# Nanobody design against a LytT family response regulator

The target is a two-component system LytT family response regulator from Arcicella, possibly one domain of it.

Target sequence: MSNLIAHRDALLTVDSKRNIALFIDRIIMLKGEGNYTLFHLRDGKAKMFAHCINTYEEILQAKGFLRVHKSFMVNPQYVIDYNSDDSKLVLQNNLTASVSRRRKGILKEV

Starting nanobody, numbered sequentially: EVQLVESGGGLVQAGGSLRLSCVASGITSNSPNMAWYRQPPGNERDWVATILLGARIYADSVKGRFTVSRDNAKNTLYLQMNSLEPEDTATYYCWDARNRIWGQGTLVTVSS

This is the structural model for those sequences.
Amino acid sequence: MSNLIAHRDALLTVDSKRNIALFIDRIIMLKGEGNYTLFHLRDGKAKMFAHCINTYEEILQAKGFLRVHKSFMVNPQYVIDYNSDDSKLVLQNNLTASVSRRRKGILKEV
Amino acid sequence: EVQLVESGGGLVQAGGSLRLSCVASGITSNSPNMAWYRQPPGNERDWVATILLGARIYADSVKGRFTVSRDNAKNTLYLQMNSLEPEDTATYYCWDARNRIWGQGTLVTVSS
């Protein structure tokens, strides 16, 4: 699928051995679980793949995702609100992502 | 009752600059997540830039050329567009994520 970016529907390869890819604009957030990453999708489904969250970080940051916690990357398109009392982002589909103390500067600097 | 109104669009030569404004009316001055999107003629609406609290995040195609900012006292979101290219031709829309509202759009045309 070499020209997928031409329609703004860029794909992220999540499992190259099984040739599985996800539409980047349909990913709400990533949750890291050790050597696995859980992808929460716009349609409400969640899919897990056997790569750590760091595997996807550079590609997704280039597409605007934020690494807000060692265990979370979020797509800003789906962020609804931020709760400063508990340092959590509120996302679509009743999802939340904690913002670590070390990474709070990401929300203030750029 | 919340309303977003974009302005500042127009015709500009390639290499030129424009500054878009999005004025929010109502009670949304503290919305933590606001964004610019654009819809090129005959195409889908594409993400351009986001302010999330103080974070400023850009699509690859505009990084280094566009700057998003806001003035909370004026309830205004800005998009400074430099080094414009014909591919930047689009209707630009302001988006407020908390209130889930779009502005009406402002047309930017970049001629070569």

All structures and binding outcomes here come from computation, not measurement.

## Round 1: I57K

The replacement I57K, in the binder's CDR2, is predicted to be very harmful. Isoleucine rests against target G64 and P76, whereas with lysine the model finds no reliable binding arrangement. A charged, flexible side chain probably suits this nonpolar patch poorly. The starting design stays.

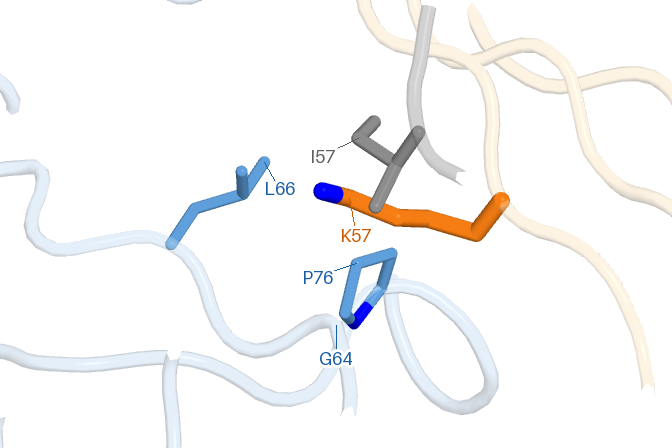
I57K near target G64, L66 and P76, with the old side chain gray, the new one orange and target residues blue. In every panel, a dashed line is a polar contact in that particular model; the text counts only contacts that most of the models share.

## Round 2: N33S and T50L

With N33S in CDR1 and T50L in CDR2, the design ranks far higher. Asparagine hydrogen-bonds to the backbone of target P76 and V79; the smaller serine keeps the P76 bond and lies against V79. Threonine only grazes P76, while leucine covers both P76 and G64.

The binder shifts, gaining contacts from its P32 to target I80 and from its W47 and D46 to target K63, the last a salt bridge. Neither replacement can be credited alone, and both carry forward.

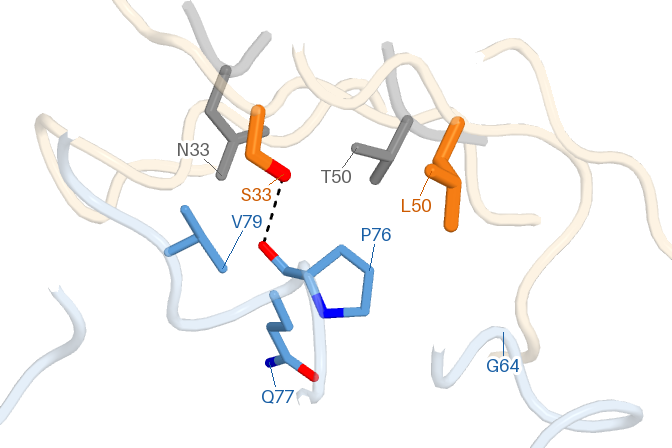
N33S and T50L beside target G64, P76, Q77 and V79.

## Round 3: A97V

A97V, in CDR3, is expected to hurt. Both side chains merely brush target P76, Q77, V79 and I80, but the binder moves and loses its new contacts with target I80 and K63. The branched valine may nudge it out of place without adding useful packing. Alanine stays.

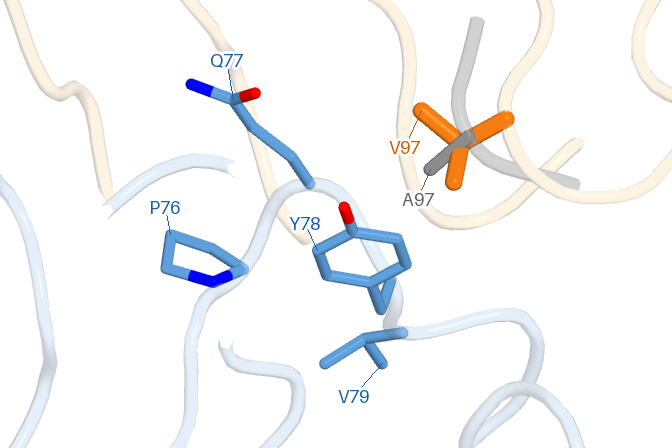
A97V near target P76, Q77, Y78 and V79.

## Round 4: T28I and I57L

Together, T28I in CDR1 and I57L in CDR2 are predicted to be harmless, though no improvement. Binder position 28 has no lasting target contact with either residue. At 57, leucine meets target L66 just as isoleucine now does, suggesting that a similar hydrophobic side chain is tolerated. Neither is kept.

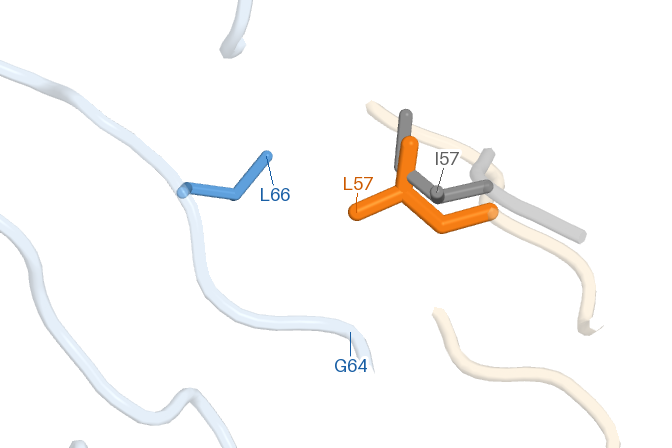
I57L next to target G64 and L66.

## Round 5: L53N

L53N, in CDR2, makes the design more likely to bind, by the model. Leucine sits against target Y82 and L107; asparagine instead hydrogen-bonds to D81 and the backbone of Y82.

As the binder resettles, its S33 switches its backbone bond from target P76 to V79, its framework Y37 bonds to the backbone of target Q77, and the K63 salt bridge goes. The gain could reflect the new polar contacts or relief from leucine's bulk. N53 joins the best design so far.

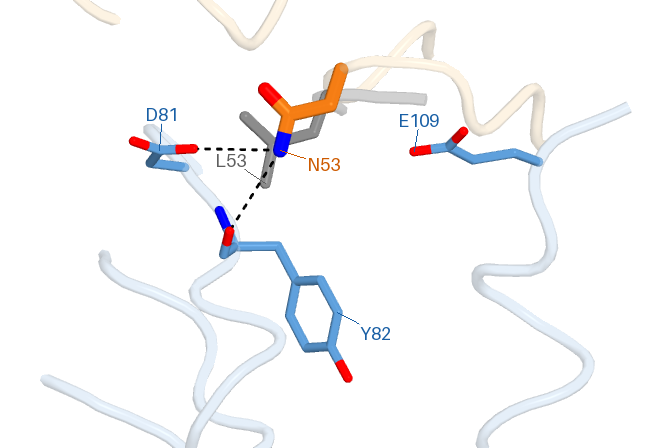
L53N near target D81, Y82 and E109, with the old binder laid onto the new pose.

## Round 6: N53L and R56L

The CDR2 pair N53L and R56L ranks lower. Leucine at 53 regains target Y82 and L107 but gives up asparagine's hydrogen bonds. At 56, arginine skims target K108 and V110, and leucine finds no regular partner. Undoing round 5 plausibly explains the drop, although R56L may contribute. Both are discarded.

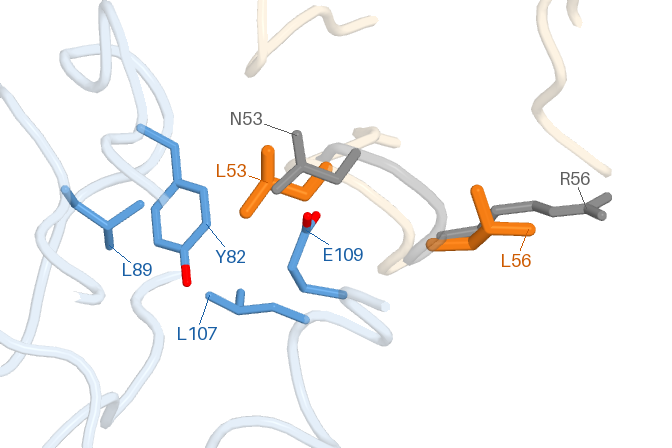
N53L and R56L with target Y82, L89, L107 and E109, the old binder laid onto the new pose.

## Round 7: L50T and N53A

Combining L50T and N53A in CDR2 is predicted to be helpful. Leucine at 50 by now hardly reaches target P76, while the restored threonine packs against it. Alanine at 53 trades the hydrogen bonds for contact with target Y82 and L107, and binder S33 returns to the backbone of target P76.

Those hydrogen bonds therefore seem dispensable, and position 53 may favor something less bulky than leucine, though the two effects cannot be separated. Both replacements enter the best design so far.

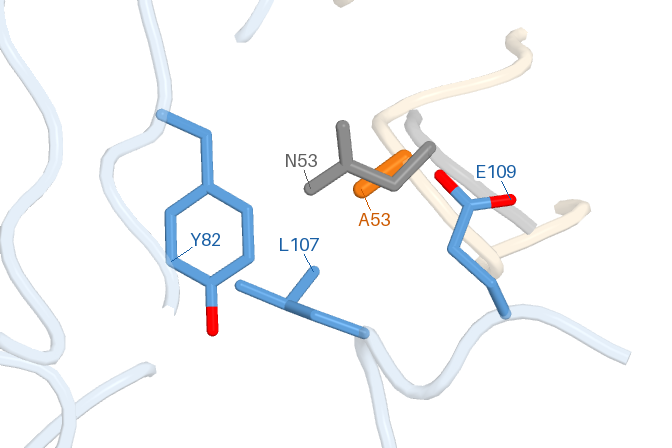
N53A near target Y82, L107 and E109, with the old binder laid onto the new pose.

## Round 8: P32T and S33D

P32T with S33D, both in CDR1, is expected to hurt badly. Proline lies against target I80 and D81, and serine holds P76 and V79; the variant has no dependable pose. Losing proline may loosen the loop, and aspartate may be repelled by backbone carbonyls or the acidic target D81. Neither is kept.

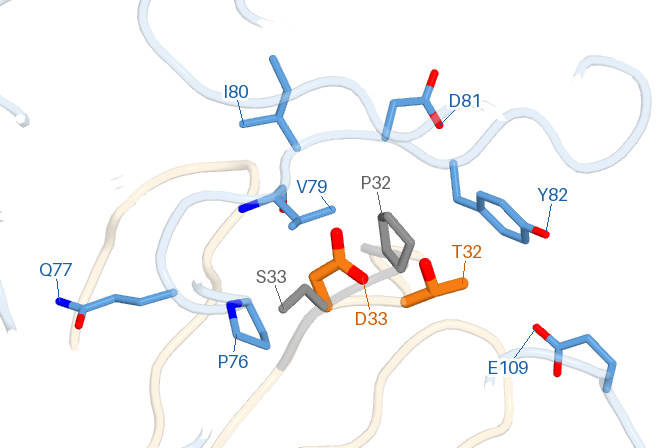
S33D and P32T near target P76, Q77, V79, I80, D81, Y82 and E109, with the variant laid onto the earlier pose.

## Round 9: S33I and I57L

The design carrying S33I and I57L ranks far lower. Isoleucine at 33 touches target V79 and D81 but cannot supply serine's side-chain hydrogen bond to P76. Leucine at 57 keeps target L66 and swaps G64 for P76. The binder shifts, losing contacts with target I80, Q77 and K63. Since I57L appeared tolerated in round 4, S33I is the likelier cause. Both are dropped.

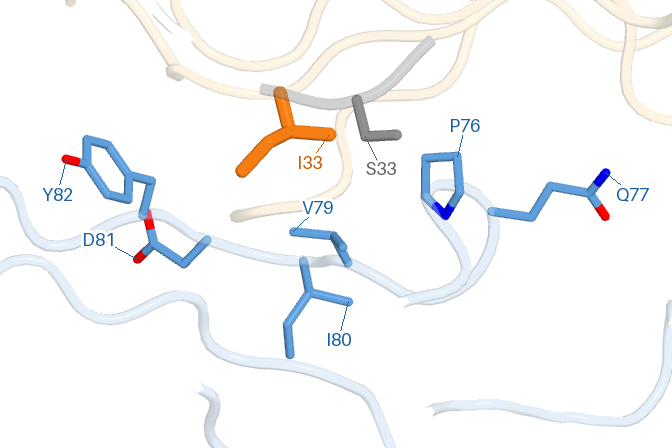
S33I among target P76, Q77, V79, I80, D81 and Y82.

## Round 10: S33L and G54S

By the model, S33L in CDR1 plus G54S in CDR2 is much less likely to bind. Leucine contacts target P76 and V79 without serine's hydrogen bond. Glycine at 54 makes a backbone-to-backbone bond with target L107, whereas serine loses it and touches E109. Either loss could explain the result, and the pair is rejected.

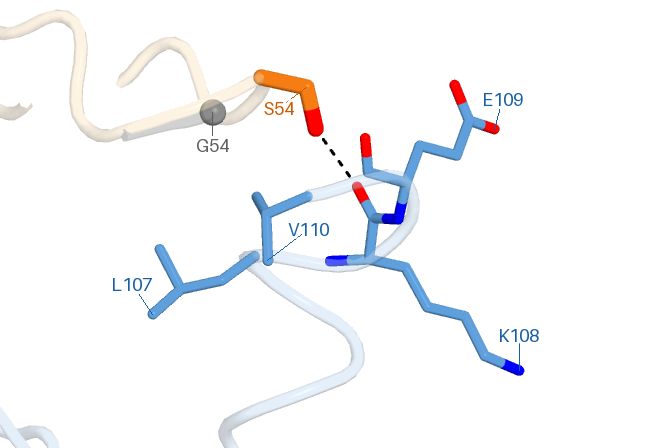
G54S beside target L107, K108, E109 and V110.

## Round 11: P32M and R100K

P32M in CDR1 and R100K in CDR3 are together predicted to be very harmful. Methionine keeps proline's contact with target D81 but exchanges I80 for Y82. Lysine meets target Q92 as arginine does. Elsewhere, binder A55 and R98 lose hydrogen bonds to the backbone of target I106 and I80, respectively. The contacts cast more suspicion on losing proline, without isolating it. Neither carries forward.

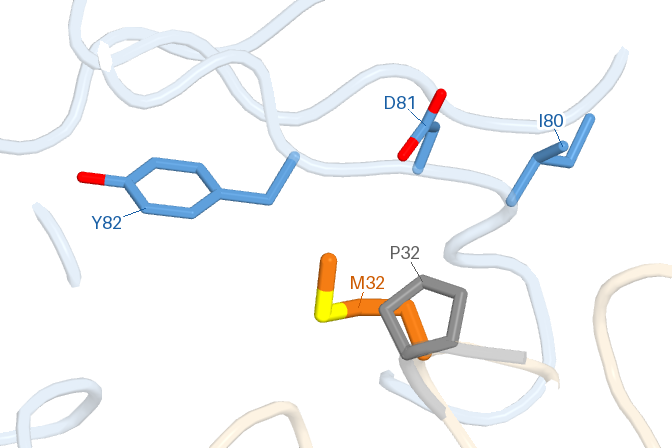
P32M next to target I80, D81 and Y82.

## Round 12: T50P and G54A

With T50P and G54A in CDR2, the design ranks much lower. Proline retains threonine's contact with target P76, but alanine loses glycine's backbone bond to L107, and neighboring binder A55 loses its bond to target I106. The loop may need a shape that glycine adopts most easily, though proline could also distort it. Both are set aside.

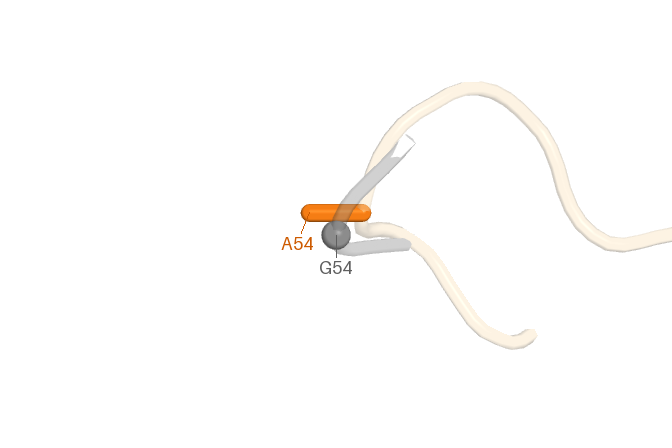
G54A with the old binder laid onto the new pose and no target residue close enough to draw.

## Round 13: G54P and R100F

G54P in CDR2 with R100F in CDR3 is expected to hurt greatly. Proline touches target L107, K108 and E109, but glycine's backbone bond disappears, as does the adjacent one to target I106. Phenylalanine keeps arginine's contact with target Q92 and adds Y78. The extra packing apparently cannot compensate, although R100F may share the blame. The best design so far is unchanged.

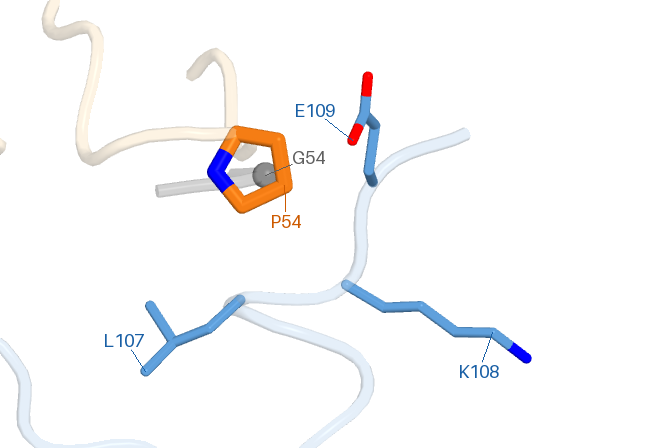
G54P against target L107, K108 and E109.

## Round 14: I57N and W95L

I57N in CDR2 and W95L in CDR3 leave the design less likely to bind, by the model. Asparagine scarcely meets target L66, where isoleucine covers both L66 and G64. Leucine still touches target Q77 but lacks tryptophan's hydrogen bond to its backbone. Both CDR2 backbone bonds also vanish. Either replacement could be responsible, and neither stays.

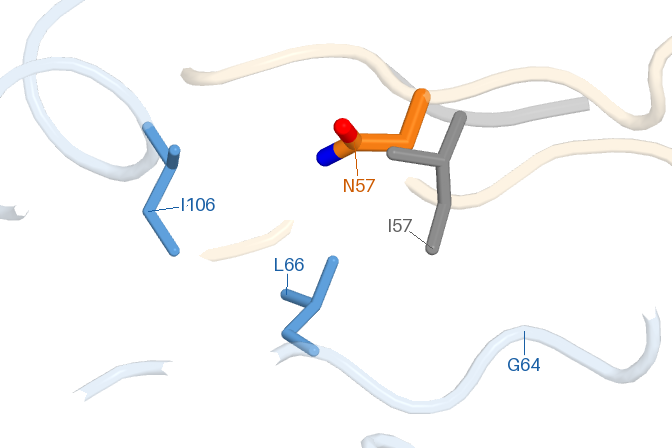
I57N near target G64, L66 and I106.

## Round 15: W95T

On its own, W95T in CDR3 ranks lower. Threonine hydrogen-bonds to target Q77, but tryptophan both packs against that residue and bonds to its backbone. Binder contacts with target V79, I106 and G64 are lost too. The indole ring seems useful because it supplies surface and a hydrogen-bond donor together, so it remains.

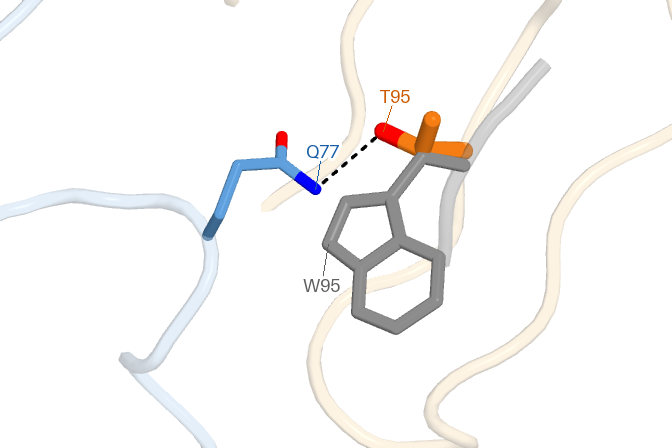
W95T beside target Q77.

## Round 16: A53D and A97Y

The replacements A53D in CDR2 and A97Y in CDR3 are predicted to be severely harmful. The two alanines contact target Y82 and L107, and Q77, respectively; the variant yields no trustworthy pose. Aspartate brings charge to a largely nonpolar spot near acidic target residues, while tyrosine may crowd a site where even valine fares poorly. Neither is kept.

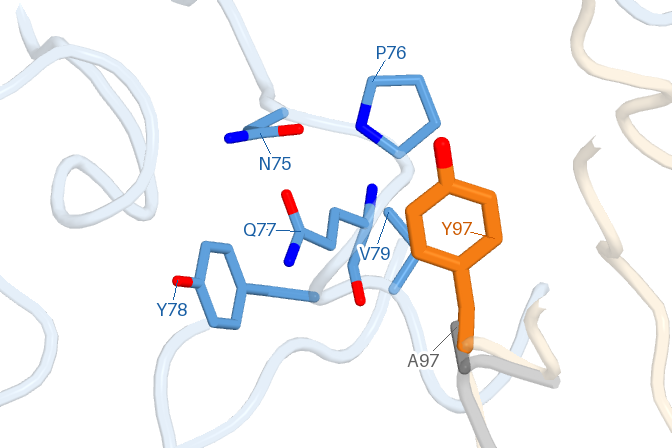
A97Y near target N75, P76, Q77, Y78 and V79, with the variant laid onto the earlier pose.

## What this target wants

The best design comes from round 7. It differs from the start only by N33S and L53A, ranks far higher and has a confidently predicted interface.

Final sequence: EVQLVESGGGLVQAGGSLRLSCVASGITSNSPSMAWYRQPPGNERDWVATILAGARIYADSVKGRFTVSRDNAKNTLYLQMNSLEPEDTATYYCWDARNRIWGQGTLVTVSS

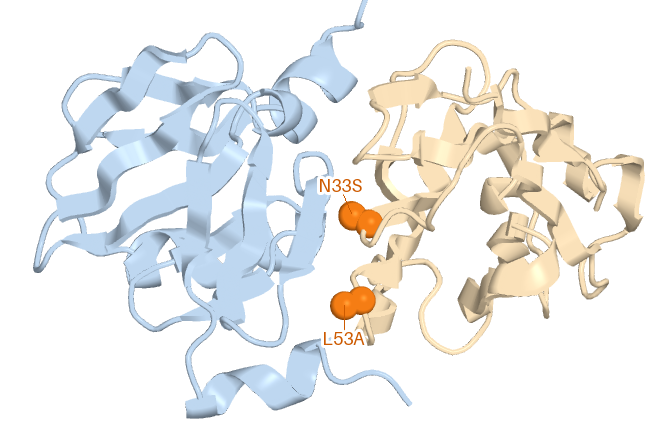
The final complex, with the target pale blue, the binder pale orange and side chains that differ from the start as orange spheres.

The predictions favor a close fit along target P76 to Y82. There, the binder presents proline at 32, a small hydrogen-bonding serine at 33 and a compact alanine at 97. Its W95 and Y37 hold target Q77, and its R98 forms a salt bridge with target D81.

In CDR2, they favor hydrophobic side chains at 52 and 57 against target L66 and nearby residues, alanine at 53 against target Y82 and L107, and glycine at 54, whose backbone joins that of binder A55 in bonding to target L107 and I106. Threonine and leucine both appear workable at 50.

The model disfavors lysine at 57, valine at 97 and threonine at 95. Paired replacements also suggest, less firmly, avoiding bulky hydrophobic residues at 33, acidic ones at 33 or 53, and loss of binder P32 or G54.